Engineer: A tyrosine sits on an exposed strand of our target, a thioesterase family protein from Streptomyces, and a minibinder lies against it.

The target sequence: MNLQVLSRVSSVVTKVFFRSYKVGLSEADFNGHLRSTRYLDYSADVRYAHLVEAGWTLRRITEAGVAPVSTVDELRYLREVNVDETITAAYRLTGASEDGARWQVSVDMTNSDNAVVATVMTTGAWIGLRSRRITAPPTDLAAAVNDLRSDDFVVLENANRPRPPSP

The starting binder: GVDRTVRLDFGIDPDDDDEPVDFAEVARNRARNYLALAADDGDRDEDALRTALFNFKLEGLLGRVADALREEFMPALFERLIPEYQ

A model of the two together, with the target as the first chain:
Amino acid sequence: MNLQVLSRVSSVVTKVFFRSYKVGLSEADFNGHLRSTRYLDYSADVRYAHLVEAGWTLRRITEAGVAPVSTVDELRYLREVNVDETITAAYRLTGASEDGARWQVSVDMTNSDNAVVATVMTTGAWIGLRSRRITAPPTDLAAAVNDLRSDDFVVLENANRPRPPSP
Amino acid sequence: GVDRTVRLDFGIDPDDDDEPVDFAEVARNRARNYLALAADDGDRDEDALRTALFNFKLEGLLGRVADALREEFMPALFERLIPEYQ
């Protein structure tokens, strides 16, 4: 795949949030390859960096009484990454409930040749710190995350479980 | 390439609104899953645990995670590290 094809794809109106990470010696395994845990770390970091740029620091999120909790991470490792290489993480929202309480995200990681080296898909929910139940995040936080909707975005159900009718 | 897929499940059923989330269990599951990945890399438990503490920032659970992990995994390491991660 050459750069001309990638530039045509980039003309699609979809906001994507990026961060780049240079692989240092301390981040490699004994064989000089980026450790498997670091891909997960980068996927979490890029999502937090986006929240911070939208004004949602960890302190502010905690003071709002909510926390994002991942329920599943699915990591796919496609290509080894060596010390001194740079990875670019591309963060997209692939699903969310109407109020943003439930969410699905993807982070695609590419090397300097634009080859995908790994993908991390994460499903999770916002949880109220006191209630310990699924809770909508602040509206402006949800709006900031919704700016990153992917082309294949799906609406997730956020309905409570059906209750039997009262006698 | 390598082309391998790993699925990490944190033991939370998001479809079960009747069961409140146990944050201590979340912390234990995340630490266990992270340590399993680190073991595949040949990493020592100390390095993986130190890194796990940093990875919980997005979750807003760092204080609760530190408390839960202190009692279960490496108390001596946590006593050394906790003042640094207030």

How do they meet?

Analyst: Every structure and outcome here is a computed prediction, with no affinity measured. That tyrosine is the target's Tyr77. The binder's first strand and the loop after it pair with the target's backbone from Thr71 to Tyr77. Farther along, that loop reaches target Arg132 and Arg133, while binder helices face target Thr37 and Asp41. Each variant is compared with the baseline, the best design so far.

Engineer: Take binder proline 14 to glutamine, glutamate 19 to phenylalanine and leucine 37 to alanine. The loop proline touches target Thr71 and Ile134, the glutamate grazes Arg133, and the helical leucine meets Thr37. Does this variant bind more tightly?

Analyst: No, predicted binding is far weaker, and no reliable complex emerges. Loosening the loop or shrinking the leucine could remove support, but their effects can't be separated.

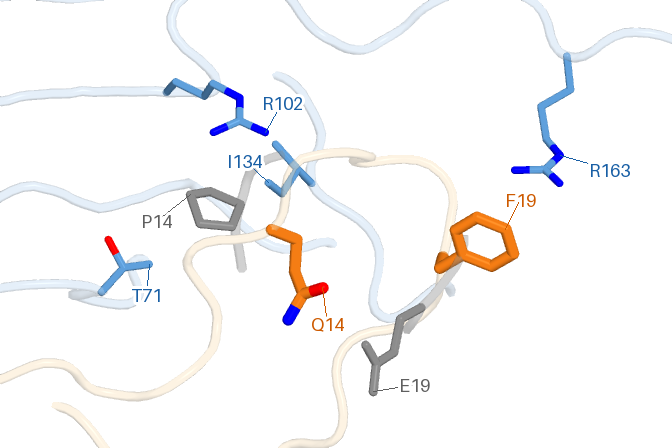
Proline 14 to glutamine and glutamate 19 to phenylalanine near target Thr71, Arg102, Ile134 and Arg163, with old side chains gray, new ones orange and target residues blue. Here and below, any dashes link polar atoms that lie close in one sampled model; some don't hold up in repeat predictions, and the text doesn't count them.

Engineer: Aspartate 9, on the binder's strand, brushes target Thr71 and Val72. If we make it proline, do we lose affinity?

Analyst: No, predicted affinity is kept. Proline brushes the same pair. It has no backbone NH to donate, but the pairing with the target runs through its neighbors, which may explain the tolerance. The baseline stays.

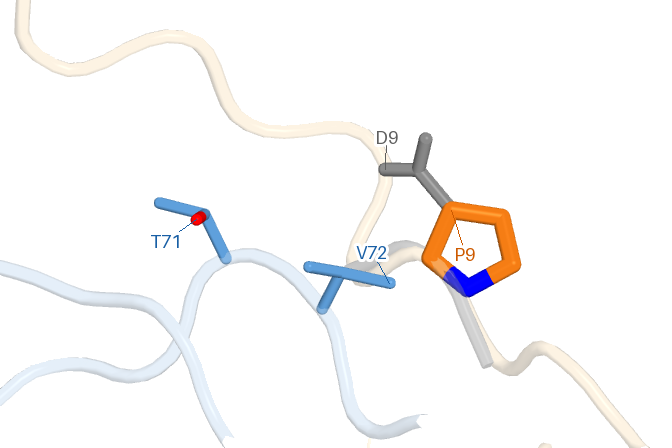
Aspartate 9 to proline beside target Thr71 and Val72.

Engineer: Before I order arginine 30 to glutamate, leucine 37 to tyrosine and leucine 58 to valine, do they hurt binding? These helical residues respectively graze target Ser70, rest on Thr37 and skim Pro68.

Analyst: Yes, modelled binding suffers badly, leaving no trustworthy placement. Both variants changing binder Leu37 fare poorly, which hints at a size preference, though each carries other mutations.

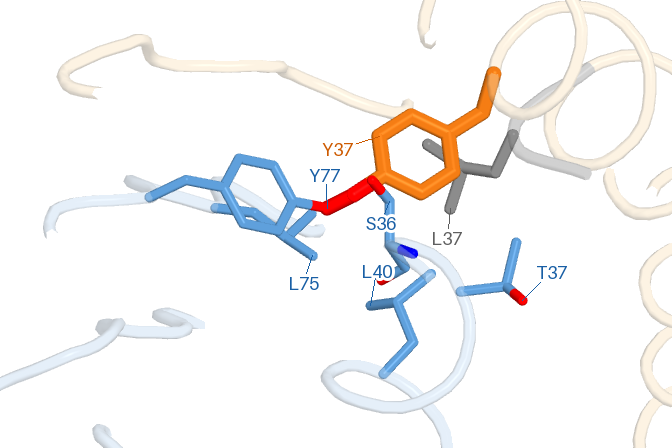
Leucine 37 to tyrosine among target Ser36, Thr37, Leu40, Leu75 and Tyr77.

Engineer: Binder aspartate 16, in the long loop, just reaches target Arg161. Does serine there bind more tightly?

Analyst: No, predicted binding is essentially unchanged. Serine grazes target Arg133, and binder Asp17 loses its backbone hydrogen bond to that arginine. The charge at position 16 seems dispensable.

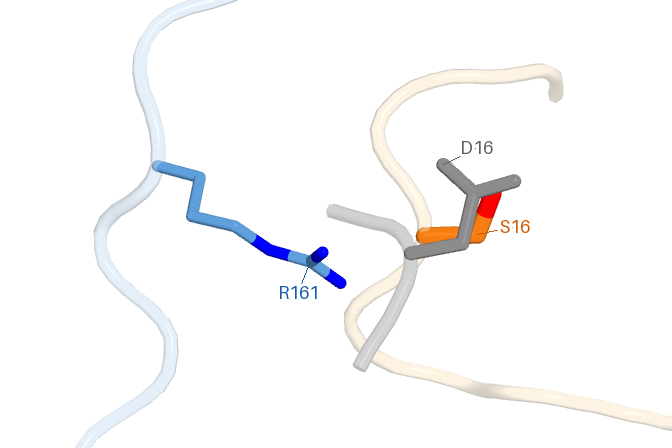
Aspartate 16 to serine near target Arg161.

Engineer: Does alanine 38 to serine cost affinity? The alanine sits in the first helix, in faint contact with target Thr37.

Analyst: No, computed affinity holds. Serine keeps that faint contact, while binder Tyr34 stops packing against target Asp41. The added hydroxyl apparently finds no useful partner.

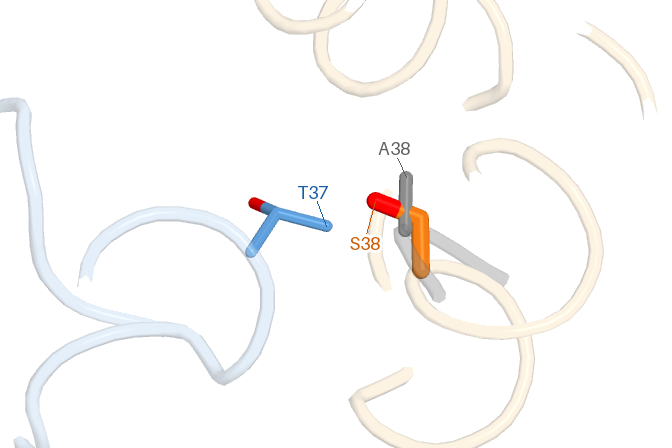
Alanine 38 to serine beside target Thr37.

Engineer: Phenylalanine 10, just past the binder's strand, lies against target Ser70 and Thr71 and shares a backbone hydrogen bond with Thr71. Would ordering tyrosine there hurt binding?

Analyst: No, it is predicted to help. Tyrosine keeps those contacts, extends over target Val72 and Asp73, and hydrogen-bonds to Asp73. Some loop contacts rearrange, but the likely benefit is a ring that still fits and now offers a hydroxyl to a carboxylate. This becomes the baseline.

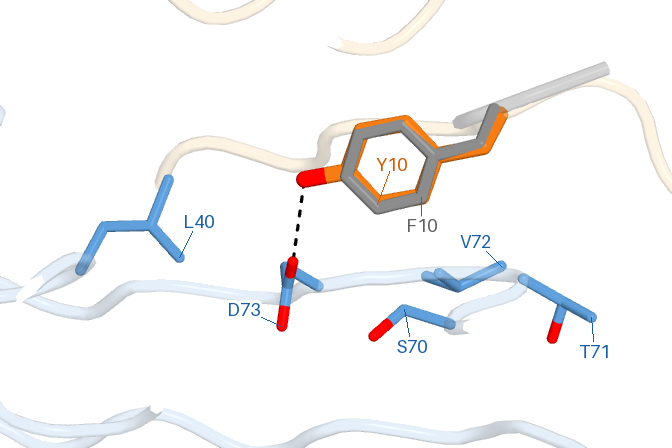
Phenylalanine 10 to tyrosine with target Leu40, Ser70, Thr71, Val72 and Asp73.

Engineer: Consider aspartate 43 to leucine, aspartate 47 to serine and phenylalanine 54 to histidine. The first, in a loop, forms a salt bridge with target Arg35. The others, in the second helix, have no lasting target contact. Is binding tighter?

Analyst: No, it is predicted to stay about level. Leucine lies against target Arg35, serine hydrogen-bonds to it, and histidine finds no steady partner. The new contacts may offset the lost bridge. We keep the baseline.

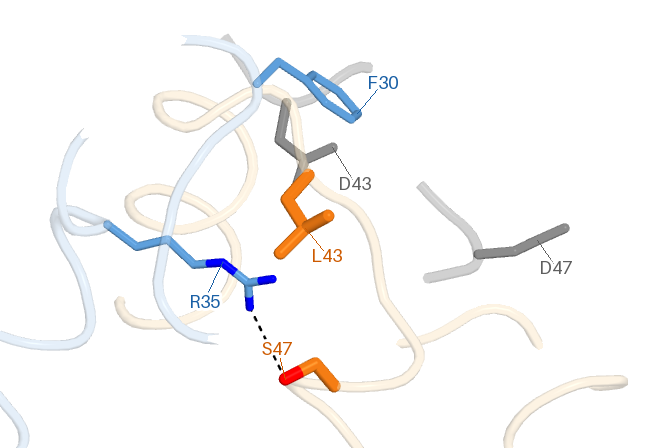
Aspartate 43 to leucine and aspartate 47 to serine near target Phe30 and Arg35.

Engineer: And aspartate 47 to serine alone, with that aspartate making no steady contact? Do we lose affinity?

Analyst: No, modelled affinity is retained. The serine doesn't engage the target either, so its earlier hydrogen bond seems to depend on the accompanying mutations.

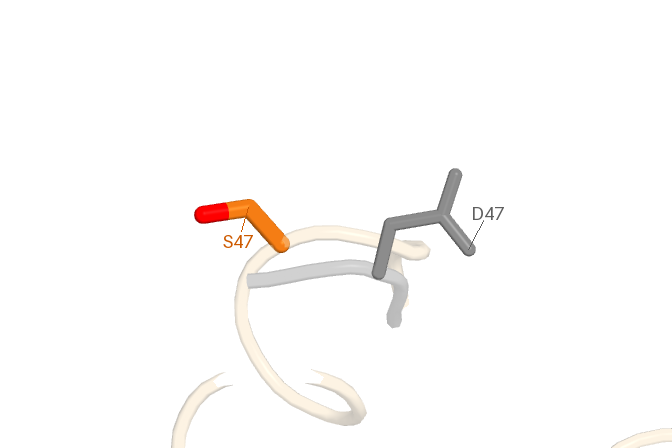
Aspartate 47 to serine, with the old binder laid onto the new pose and no target residue close enough to draw.

Engineer: Before I order aspartate 18 to glutamate, phenylalanine 23 to isoleucine and arginine 64 to glutamine, do they harm binding? The aspartate's backbone bonds to target Arg133. The phenylalanine, in the first helix, covers Ile127, Leu129 and Arg132. The arginine, in the third, has no stable partner.

Analyst: Yes, predicted binding suffers. Glutamate contacts target Arg163 instead, glutamine grazes Arg132, and isoleucine retains only Arg132. Binder Asp17 also loses a salt bridge to target Arg102. Uncovering the hydrophobic patch is a plausible cause, though it isn't isolated.

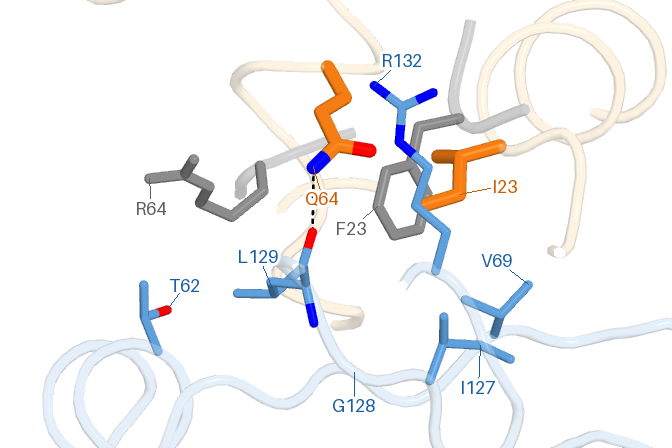
Phenylalanine 23 to isoleucine and arginine 64 to glutamine near target Ile127, Leu129 and Arg132.

Engineer: Does changing just that unpartnered arginine 64 to tryptophan tighten binding?

Analyst: No, the prediction hardly moves. Tryptophan only skims target Leu129, probably burying too little surface to matter.

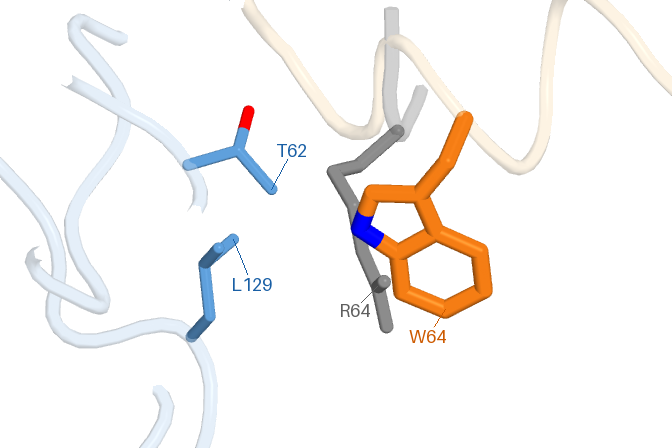
Arginine 64 to tryptophan near target Thr62 and Leu129.

Engineer: If we make valine 2 to isoleucine, tyrosine 10 to proline and phenylalanine 23 to threonine, do we lose affinity? The valine brushes target Tyr77 and Leu78, the tyrosine spans Ser70 to Asp73, and the phenylalanine covers the Ile127 patch.

Analyst: Yes, predicted affinity falls sharply. Isoleucine gains contacts from target Tyr77 to Glu80, including a backbone bond with Leu78. But proline only touches Thr71, losing both of tyrosine's hydrogen bonds, and threonine keeps only Arg132. Removing both rings probably outweighs the extension at the tip.

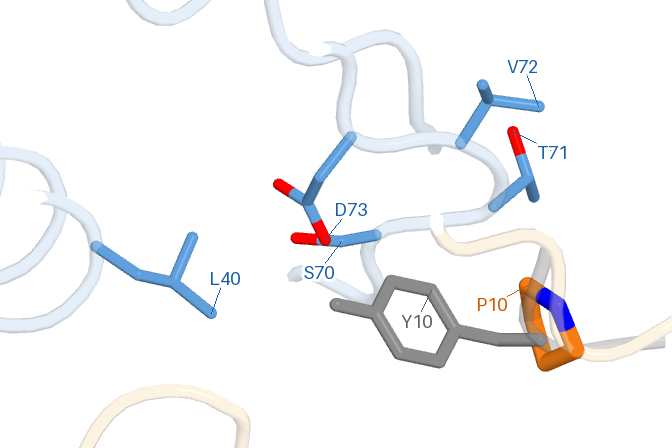
Tyrosine 10 to proline with target Leu40, Ser70, Thr71, Val72 and Asp73.

Engineer: Aspartate 3, just before the binder's strand, makes a salt bridge with target Arg76 and touches Leu78. Would ordering glutamate there hurt binding?

Analyst: No, it's essentially neutral in the prediction. Both contacts survive, and binder Thr5 now touches target Arg76. Either acid seems able to reach that flexible arginine.

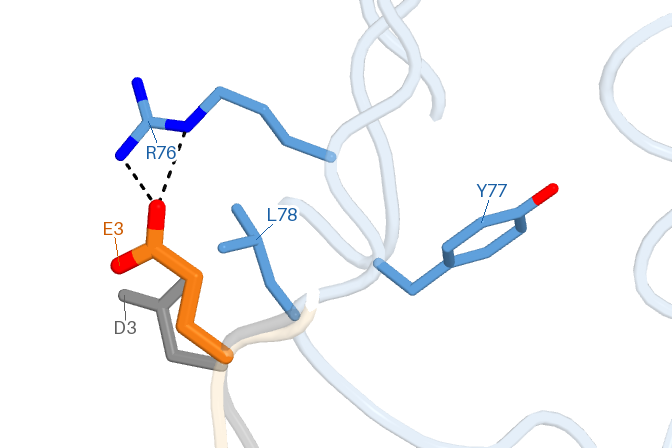
Aspartate 3 to glutamate beside target Arg76, Tyr77 and Leu78.

Engineer: Arginine 4, on the strand, hydrogen-bonds to target Ser36, lies along Tyr77 and pairs with its backbone. Does aspartate there bind more tightly?

Analyst: No, modelled binding is weaker. Only the backbone bond remains. The short acid presumably can't cover the tyrosine ring or reach the serine, and it also reverses the charge.

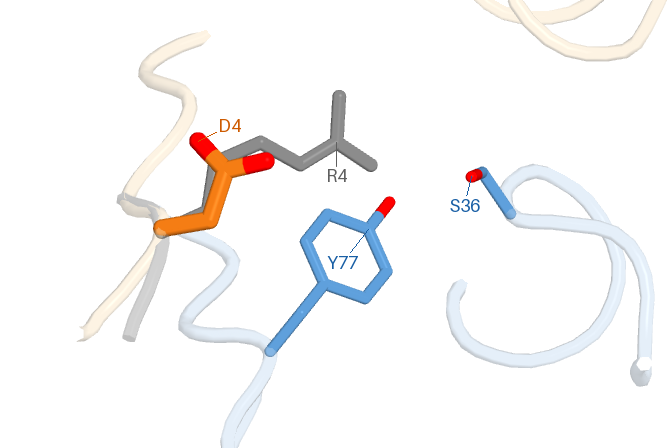
Arginine 4 to aspartate near target Ser36 and Tyr77.

Engineer: Leucine 8, on the same strand, pairs with target Asp73's backbone and rests against Asp73 and Leu75. Does phenylalanine there cost affinity?

Analyst: Yes, computed affinity falls. The same contacts persist, and binder Asp15 even gains a salt bridge with target Arg102, so the contacts don't explain it. The rigid ring may fit less comfortably.

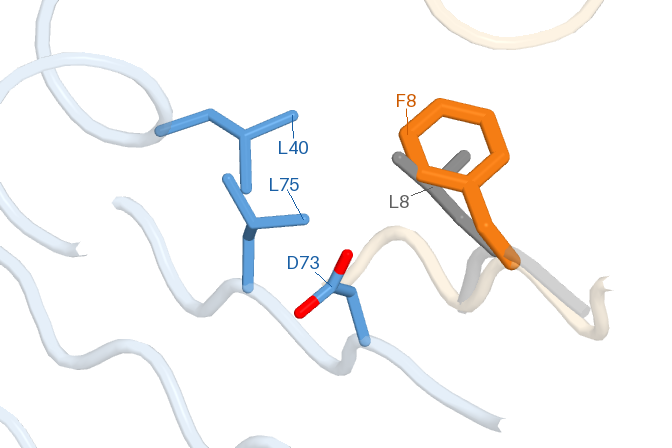
Leucine 8 to phenylalanine among target Leu40, Asp73 and Leu75.

Engineer: Before I order phenylalanine 23 to tyrosine, tyrosine 34 to phenylalanine and leucine 62 to isoleucine, do they hurt binding? The first covers the target's Ile127 patch, the second touches Thr37 and hydrogen-bonds to Asp41, and the third has no steady target contact.

Analyst: Yes, predicted binding suffers greatly, and the binder has no dependable position. A hydroxyl added at a hydrophobic patch, one removed beside an acid, or a disturbed third helix could each contribute.

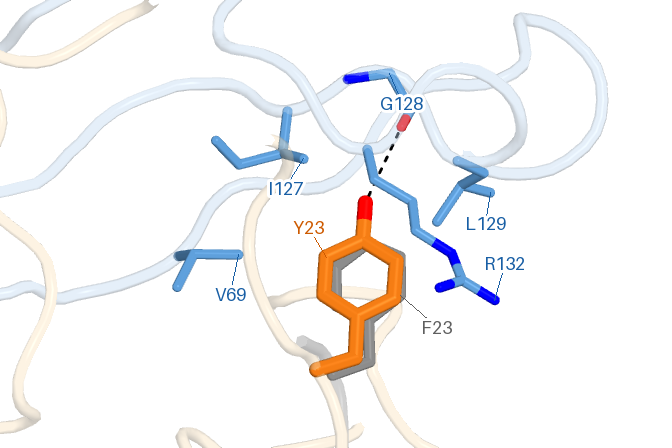
Phenylalanine 23 to tyrosine near target Val69, Ile127, Leu129 and Arg132.

Engineer: Take glycine 42 to proline, aspartate 43 to leucine and phenylalanine 54 to histidine. Only the aspartate has a lasting target contact, its bridge to Arg35. Does this variant bind more tightly?

Analyst: Yes, it is predicted to bind far more tightly and becomes the baseline. Proline rests on target Phe30, leucine grazes Arg35, and histidine touches Asp41 and hydrogen-bonds to Asp45. Binder Leu37 gains target Tyr77, while binder Tyr34 loses its bond to target Asp41. The leucine and histidine appeared earlier without benefit, so proline may stiffen the loop and reseat the helices, but it is never tested alone.

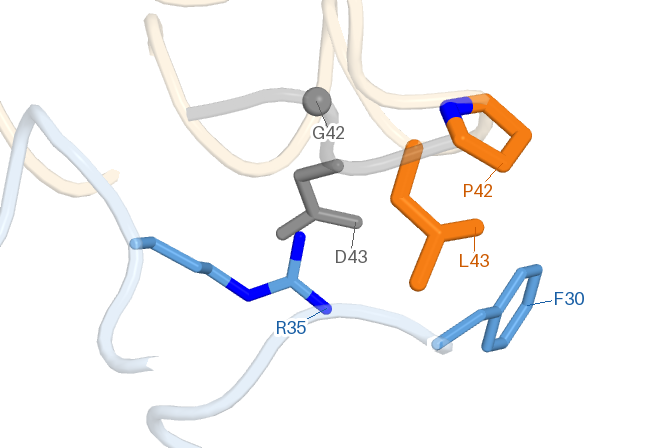
Glycine 42 to proline and aspartate 43 to leucine near target Phe30 and Arg35, with the old binder laid onto the new pose.

Engineer: Do we lose affinity with arginine 4 to methionine, glutamate 19 to tyrosine and glycine 60 to arginine? Arginine 4 holds target Ser36 and Tyr77, the glutamate grazes Arg133, and the loop glycine skims Leu58 and Thr62.

Analyst: Yes, expected affinity drops steeply, and the binder shifts. Methionine keeps target Tyr77 but loses Ser36, tyrosine still grazes Arg133, and the new arginine finds no stable partner. Replacing glycine might strain the turn between helices, though no single mutation can be blamed.

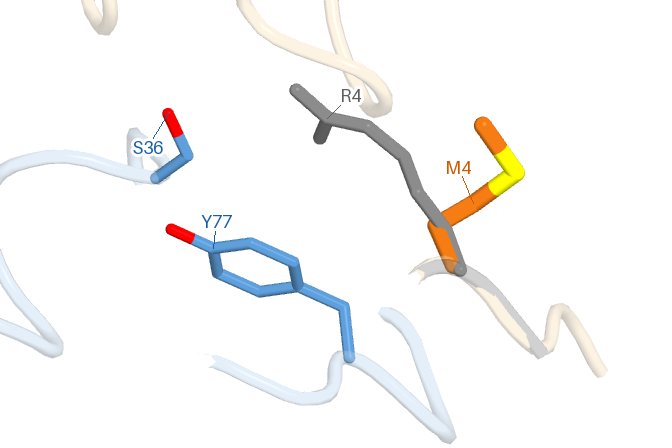
Arginine 4 to methionine beside target Ser36 and Tyr77.

Engineer: Binder aspartate 47 now touches and hydrogen-bonds to target Thr37 and forms a salt bridge with Arg38. Would ordering glutamate there hurt binding?

Analyst: No, the predicted effect is essentially neutral. Glutamate bridges target Arg35 and Arg38 but gives up Thr37, which looks like an even trade. Binder Arg4 also loses target Ser36, suggesting that bond alone isn't essential.

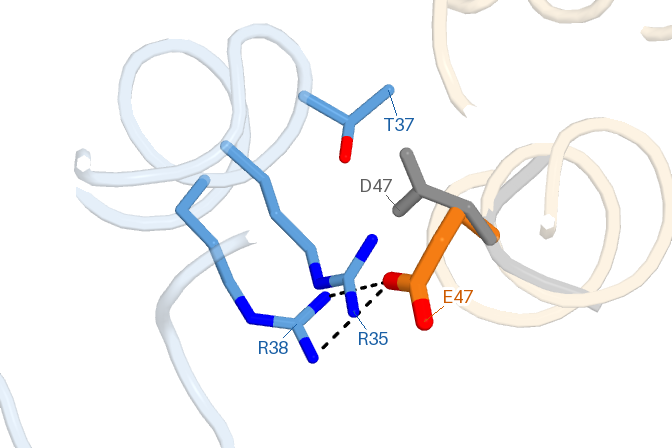
Aspartate 47 to glutamate with target Arg35, Thr37 and Arg38.

Engineer: Which design is best overall?

Analyst: The one carrying phenylalanine 10 to tyrosine, glycine 42 to proline, aspartate 43 to leucine and phenylalanine 54 to histidine. Its modelled interface is confident, and its predicted binding is far stronger than the starting binder's.

Its sequence: GVDRTVRLDYGIDPDDDDEPVDFAEVARNRARNYLALAADDPLRDEDALRTALHNFKLEGLLGRVADALREEFMPALFERLIPEYQ

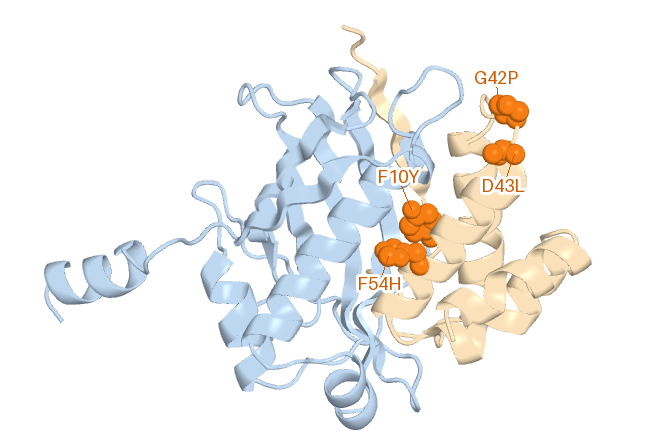
The whole final complex, with the target pale blue, the binder pale orange and side chains that differ from the start as orange spheres.

Engineer: So what does this target want from a binder?

Analyst: The predictions favor backbone pairing along target Thr71 to Tyr77, with an acid at binder position 3 facing Arg76, a long arginine at 4 over Tyr77, leucine at 8 against Leu75, and tyrosine at 10 bonding to Asp73. As a group, they favor binder Pro42 against target Phe30, Leu43 nearby, and His54 bonding to target Asp45. They also support keeping binder Phe23 over target Ile127 and binder Leu37 against target Thr37, though that evidence comes from combined mutations. They argue against aspartate at binder position 4, phenylalanine at 8, and removing the rings at 10 and 23 together.